Student: The target is a monooxygenase from Pediococcus: MTRNLISSFGSKSILESIKKKNSDRKMIILSNTSENDSFQLVDFSDRENIFQSPNRYQVLFESGFSITGNLFRFDFFELSDDSLKAFDQKIQNWANSNADSYDLQNSFLLNPLDGKPSNRALLTIWNQESNRSTFEVRDLQNIIAPYTNQNYFRTIYQVVN

The starting nanobody, numbered sequentially, is: EVQLVESGGGLVQPGRSLTLSCAASGFTVSTATMGWYRQAPGKQRELVAAIIRRKTYYADSVKGRFTISRDNAKNSIYLQMNSLRPEDTALYYCAARLLRLYSRDYWGQGTQVTVSS

Folding the sequences together gives this model.
Amino acid sequence: MTRNLISSFGSKSILESIKKKNSDRKMIILSNTSENDSFQLVDFSDRENIFQSPNRYQVLFESGFSITGNLFRFDFFELSDDSLKAFDQKIQNWANSNADSYDLQNSFLLNPLDGKPSNRALLTIWNQESNRSTFEVRDLQNIIAPYTNQNYFRTIYQVVN
Amino acid sequence: EVQLVESGGGLVQPGRSLTLSCAASGFTVSTATMGWYRQAPGKQRELVAAIIRRKTYYADSVKGRFTISRDNAKNSIYLQMNSLRPEDTALYYCAARLLRLYSRDYWGQGTQVTVSS
Repeated sequence: MTRNLISSFGSKSILESIKKKNSDRKMIILSNTSENDSFQLVDFSDRENIFQSPNRYQVLFESGFSITGNLFRFDFFELSDDSLKAFDQKIQNWANSNADSYDLQNSFLLNPLDGKPSNRALLTIWNQESNRSTFEVRDLQNIIAPYTNQNYFRTIYQVVN
Repeated sequence: EVQLVESGGGLVQPGRSLTLSCAASGFTVSTATMGWYRQAPGKQRELVAAIIRRKTYYADSVKGRFTISRDNAKNSIYLQMNSLRPEDTALYYCAARLLRLYSRDYWGQGTQVTVSS
């Protein structure tokens, strides 16, 4: 069985209600750092979907065990079929080389299921104690730069308590 | 084939110590993310401690009392549990994530730790 990650956008109050009703699930509410009143609830339980309008992801790779970091960065890529294998390997190599970073707590290479099989998302989870513009580790920007020339999108979230 | 074999569990009085061991085969522990989980009766399985390379993680409930370590020569990980409390009573599992594309997690059978007067 493949591992799944599922999320949903919504208002803060609605997402808090869903999380409360599903307290047996590993769920994190995130607030978009660049856009007021933009929230996402992410379910890391690897269980069945409970959302009305889910964002579904297949987990292709995960580098760590913990999701307790304070900043969550999503990078979305539209890739050609020819570049998929090389991209996936580069991300895996980068994540493995950075697995003991003090800033990077976890990373997920994801296939968004609501698009082309060649689409990718990269979710990285960071410890906010190093709240610098350089919370990129070991040249992440350089690694992904060849793949950011078309329909690339990045969003940074902060955990809501 | 990947195998994880835990040992070292038992019955112990509060305030005492135990060391759990996990021997791995079929992969090299230094190239994986290794962890200890526990499950108490009627509770969800929870991550207790993890190690990858030199980085460690501990759950808040065990910080300062438990220490995870790795012995690459023996291809094993350990959990040193000091100042044990009744709430540490659980089935303890060794887990491995091999850091490969499409990899699943691997689990041992578990070793019981019971902290009781």

Tutor: All structures and binding effects here are inferred by computation, not observed.

Student: The first variant carries R53H and R100W. Binder Arg53, in CDR2, hydrogen-bonds to the target's Asn96 backbone and rests against its Asp100; binder Arg100, in CDR3, makes little contact. Do these substitutions compromise recognition?

Tutor: Yes, predicted recognition suffers, so the starting sequence remains the working design. No reliable pose emerges. Histidine may be too short to reach Asn96, but the bulky tryptophan could also be responsible.

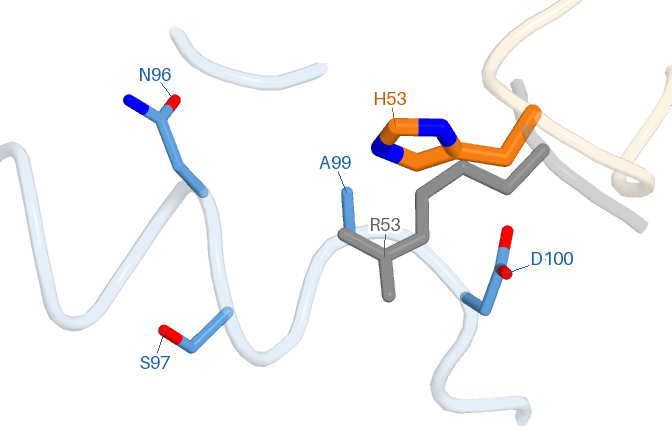
R53H near target Asn96 and Asp100, with the old side chain gray, the new one orange and target residues blue. Only one of the repeated predictions is pictured each time, with dashes for its possible hydrogen bonds; the text counts only contacts that most of the models share.

Student: Binder Thr33, in CDR1, hydrogen-bonds to the target's Ser63 backbone and touches its Phe65. Binder Leu99, in CDR3, contacts target Phe61, Ser63 and Asn96. Which way do T33R and L99Y shift affinity?

Tutor: Downward; affinity likely drops sharply. The variant cannot be placed with confidence. Both side chains grow, so crowding is plausible.

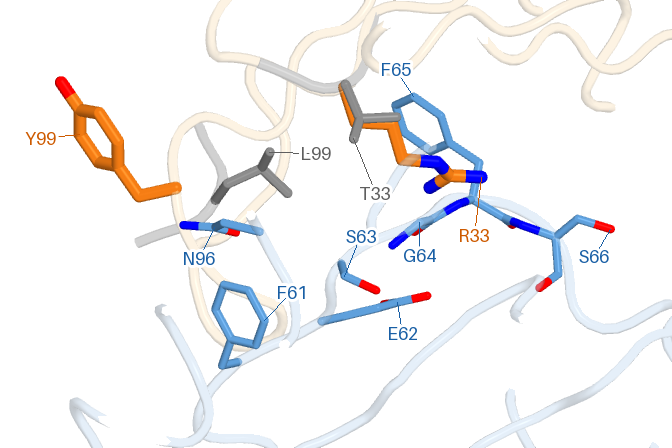
T33R and L99Y overlaid on the earlier pose, near target Phe61, Ser63 and Phe65.

Student: Does L99Y weaken or strengthen binding when paired with R53S, which replaces the arginine reaching target Asn96?

Tutor: It greatly weakens predicted binding, again leaving the pose uncertain. Suspicion falls on the shared tyrosine, although neither variant isolates it.

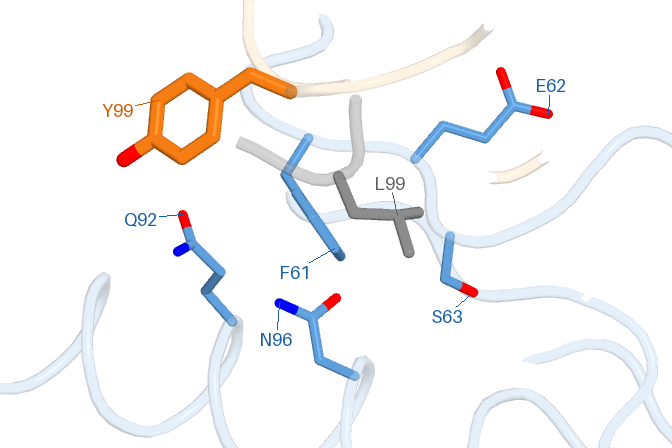
L99Y overlaid on the earlier pose, near target Phe61, Ser63 and Asn96.

Student: Binder Arg97, in CDR3, forms a salt bridge with target Glu62 and hydrogen-bonds to the target's Gly64 backbone. Does R97D with L99W compromise recognition?

Tutor: Yes, severely, according to the prediction. The new contacts are unresolved, but aspartate could repel Glu62, and tryptophan may not fit the leucine's space.

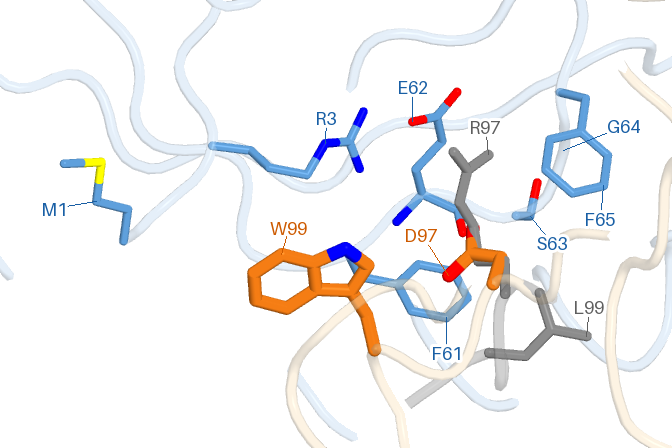
R97D and L99W overlaid on the earlier pose, near target Phe61, Glu62 and Gly64.

Student: Binder Tyr102, in CDR3, lies against target Leu60, and their backbones share a hydrogen bond. Where does affinity go with Y102V and R53H?

Tutor: Likely far downward. There is no dependable pose to inspect, though valine may cover Leu60 less well than an aromatic ring does.

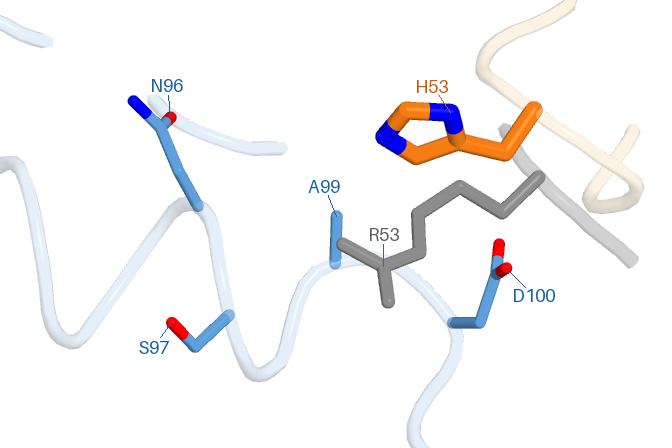
R53H beside target Asn96, Ala99 and Asp100.

Student: Binder Tyr57, in CDR2, leans on target Ser66, while binder Arg100 only grazes target Leu60, Phe61 and Gln92. Do Y57D and R100G weaken or strengthen binding?

Tutor: They weaken it in the model, so the working design is still the original. The pose is uncertain; glycine might loosen CDR3, or aspartate might sit poorly by Ser66.

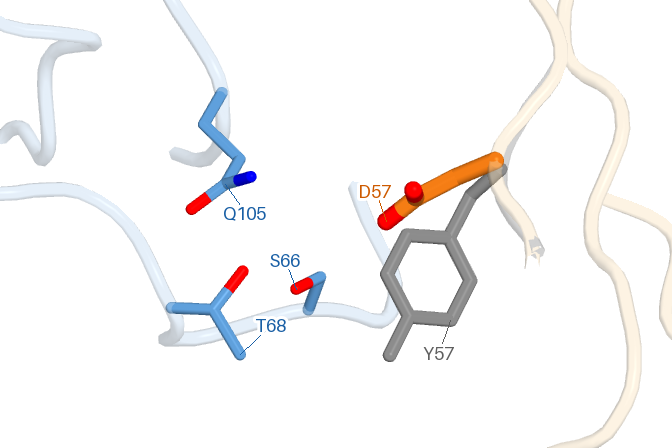
Y57D overlaid on the earlier pose, near target Ser66 and Thr68.

Student: Binder Ile52, in CDR2, touches target Ala99, beside the arginine bonded to target Asn96. Do I52L and R53Y compromise recognition?

Tutor: No, predicted recognition improves, and this becomes the working design. Binder Tyr53 lies against target Ala99 and Asp100, while binder Leu52 makes only glancing contacts. Binder Arg54 and Lys55 gain hydrogen bonds to target Asp100 and Ala99, respectively. The pair may seat CDR2 better, outweighing binder Leu99's lost packing against target Phe61 and Asn96.

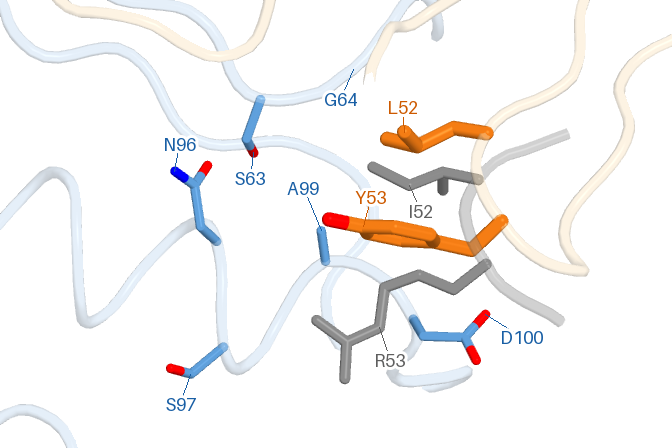
I52L and R53Y near target Asn96, Ala99 and Asp100.

Student: Binder Tyr53 now covers target Ala99 and Asp100, and binder Tyr102 hydrogen-bonds to target Asp88 as well as Leu60. Which way do Y53F and Y102F move affinity?

Tutor: Downward, by the prediction, so both tyrosines stay. Binder Phe53 keeps its contacts, but binder Phe102 loses both hydrogen bonds and scarcely reaches Leu60. That suggests the hydroxyl at 102 matters, without proving it.

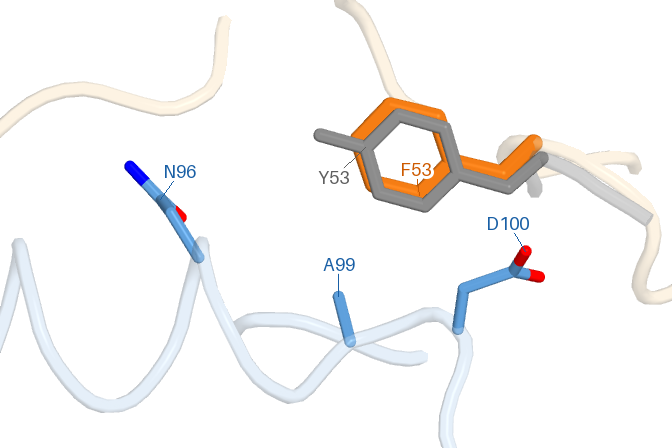
Y53F beside target Ala99 and Asp100.

Student: Binder Tyr57 now only brushes target Ser66 and Thr68, and binder Arg100 remains peripheral. Do Y57A and R100E weaken or strengthen binding?

Tutor: They strengthen modelled binding, and both join the working design. Binder Ala57 meets target Phe65, while binder Glu100 makes as little contact as the arginine. The new nonpolar contact may help, but so might the altered charge.

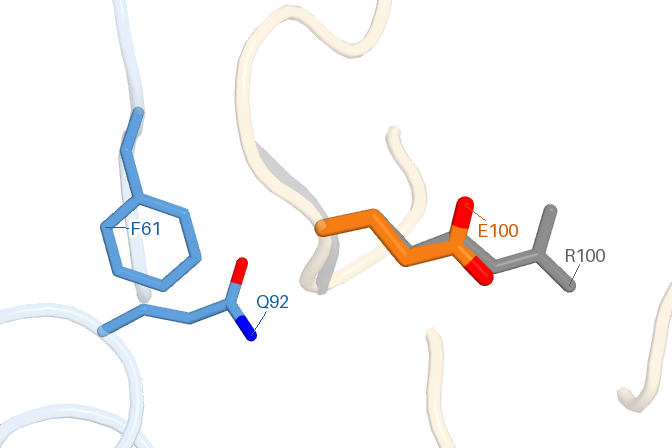
R100E near target Phe61 and Gln92.

Student: In CDR3, binder Leu101 contacts the target helix at Asp88, Gln89 and Gln92, hydrogen-bonding to the last through its backbone. Binder Asp105 touches target Met1 and lies near the like-charged target Asp46. Do L101H and D105I compromise recognition?

Tutor: Yes, a large loss is predicted, with no trustworthy pose. Any relief of repulsion is apparently outweighed, perhaps because histidine fits the helix less well than leucine.

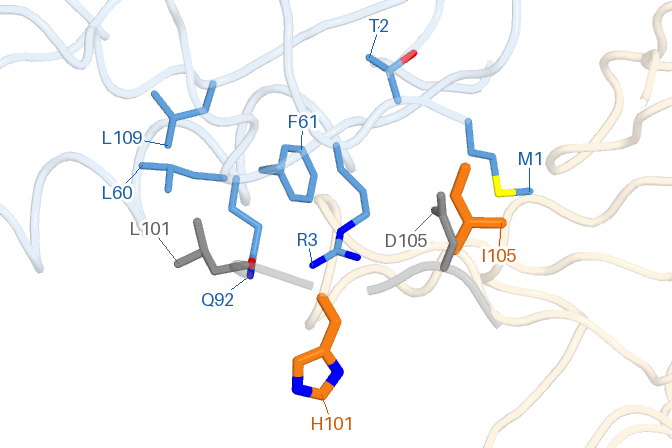
L101H and D105I overlaid on the earlier pose, near target Met1, Leu60 and Gln92.

Student: Binder Lys55, in CDR2, hydrogen-bonds to the target backbone at Ala99, Ser101 and Leu104, and binder Tyr53 rests on the same loop. In which direction do Y53T and K55L shift affinity?

Tutor: Steeply downward, in the model. Binder Thr53 hydrogen-bonds to target Asp100, but binder Leu55 contacts only the target's own Tyr102. Lysine's ammonium group suits backbone carbonyls, and leucine cannot replace those bonds. Losing the ring at 53 may add to the cost.

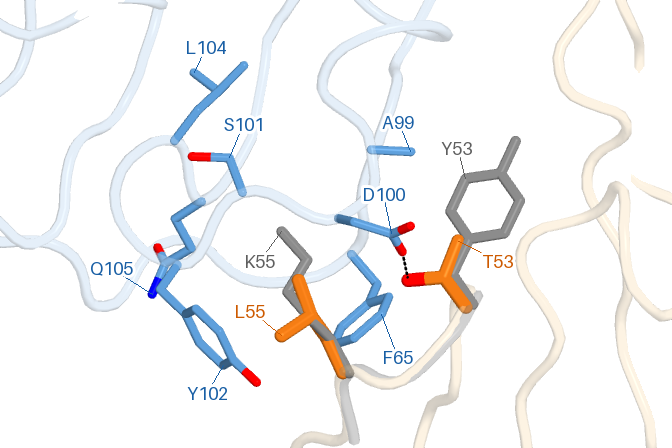
Y53T and K55L near target Ala99, Asp100, Ser101, Tyr102 and Leu104.

Student: Binder Ala50, in CDR2, sits against target Phe65; binder Ala96, in CDR3, hardly reaches target Met1. Do A50E and A96I weaken or strengthen binding?

Tutor: They are expected to weaken it greatly. The geometry is unresolved, but glutamate could force a charge against the nonpolar ring, and isoleucine could crowd the base of CDR3.

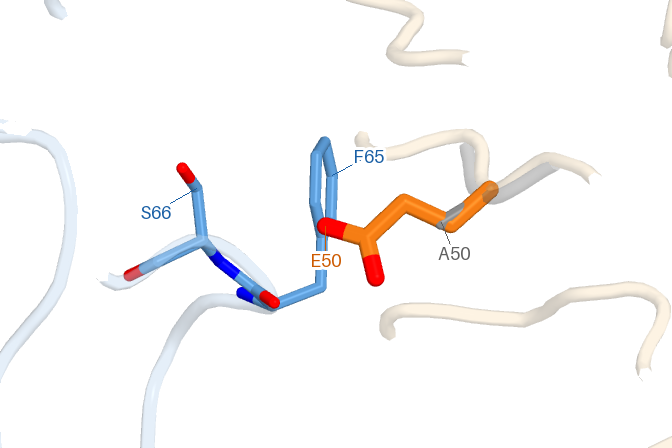
A50E overlaid on the earlier pose, near target Phe65 and Ser66.

Student: Binder Ile51, in CDR2, skims target Phe65, which binder Ala57 contacts directly. Do I51L and A57P compromise recognition?

Tutor: Yes, computed recognition is much poorer, and no clear pose forms. Proline restricts the backbone and removes an amide hydrogen, while leucine may alter internal packing; either could distort CDR2.

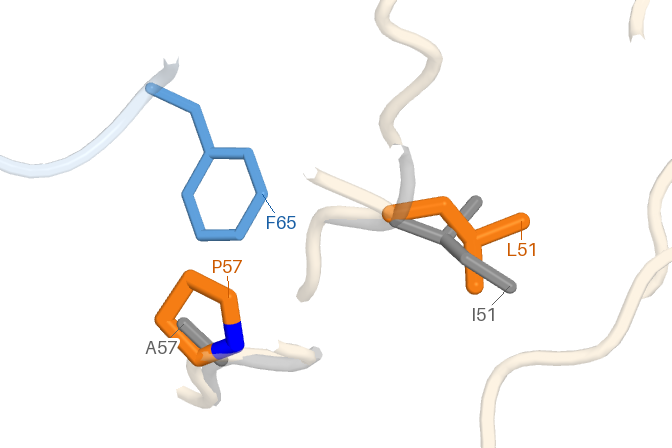
I51L and A57P overlaid on the earlier pose, beside target Phe65.

Student: Binder Thr56, in CDR2, grazes target Phe65, and binder Tyr102 holds target Leu60 and Asp88. Which way do T56I and Y102V send affinity?

Tutor: Downward; it likely falls a long way. Binder Ile56 still only grazes the ring, while binder Val102 loses both hydrogen bonds and most contact with Leu60. This again points to the tyrosine.

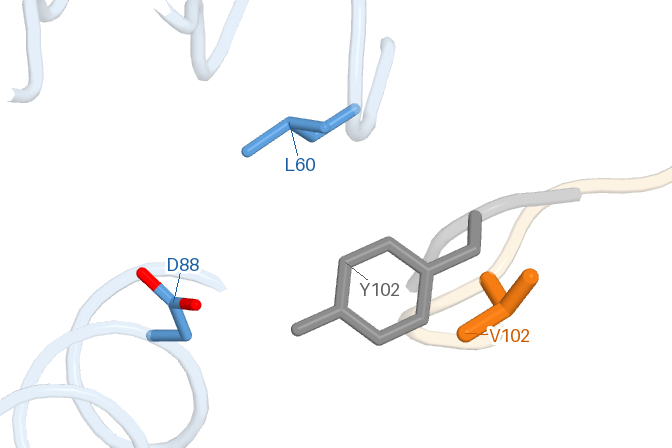
Y102V beside target Leu60 and Asp88.

Student: Binder Thr33 and Ala57 both touch target Phe65. Do T33V and A57E weaken or strengthen binding?

Tutor: They strengthen predicted binding and enter the working design. Binder Val33 fits against target Gly64 and Phe65, and binder Glu57 keeps the ring contact while hydrogen-bonding to target Ser66. Binder Arg97 also regains its bond to the Gly64 backbone. Valine's nonpolar surface, glutamate's reach, or both may be responsible.

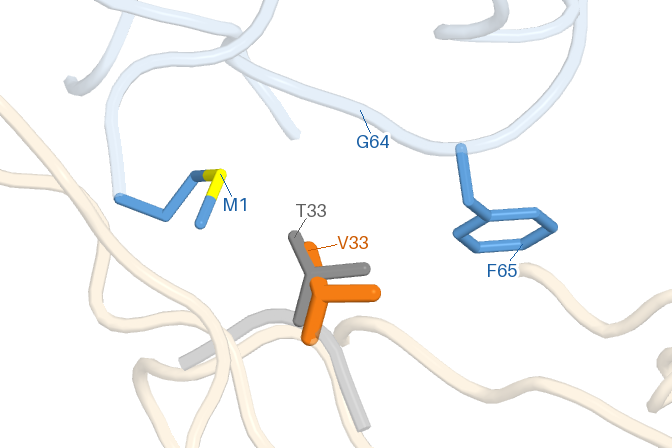
T33V beside target Gly64 and Phe65.

Student: Binder Ile51 and Thr56 have only marginal contact with target Phe65. Do I51N and T56L compromise recognition?

Tutor: Yes, the predicted loss is large, so neither is kept. Binder Asn51 has no consistent target contact, and binder Leu56 stays marginal. The contacts do not explain this result; isoleucine may support CDR2 from within.

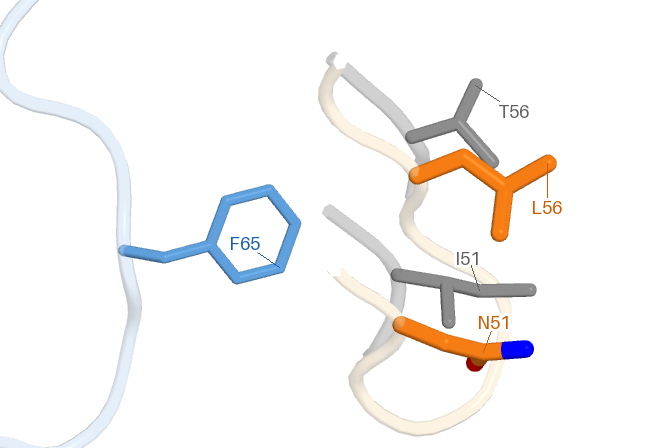
I51N and T56L near target Phe65.

Student: Which design is best overall?

Tutor: The one carrying T33V, I52L, R53Y, Y57E and R100E. Its interface is confidently modelled, and it is predicted to bind far better than the start: EVQLVESGGGLVQPGRSLTLSCAASGFTVSTAVMGWYRQAPGKQRELVAAILYRKTEYADSVKGRFTISRDNAKNSIYLQMNSLRPEDTALYYCAARLLELYSRDYWGQGTQVTVSS

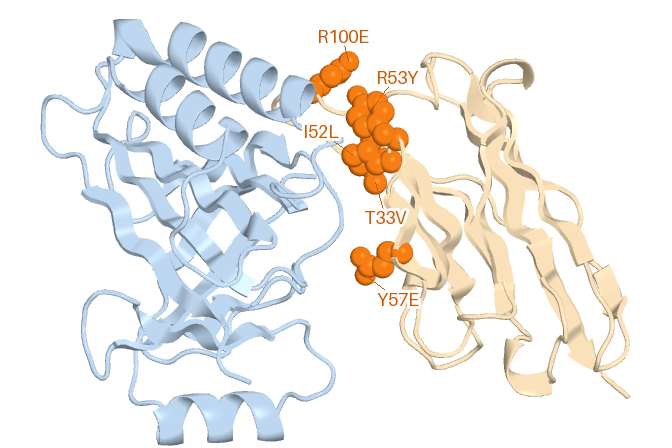
The final complex, with the target pale blue, the binder pale orange and side chains that differ from the start as orange spheres.

Student: What does this target want from a binder?

Tutor: The predictions favor surrounding target Phe65 with aliphatic side chains, here binder Val33, Ala50 and Leu52, with binder Glu57 reaching target Ser66. At the target loop around Asp100, they favor an aromatic ring at binder position 53, a salt-bridging arginine at 54 and a backbone-binding lysine at 55. In CDR3, they favor Arg97 opposite target Glu62, leucines at 99 and 101 against target Ser63 and the helix, and Tyr102 along target Leu60. Binder position 100 accepts glutamate.

Because the substitutions come in pairs, individual effects remain inferences. Still, the predictions argue against large aromatics at binder position 99, bulky charged residues at 33 or 50, proline at 57, and replacing Ile51, Lys55, Arg97, Leu101 or Tyr102.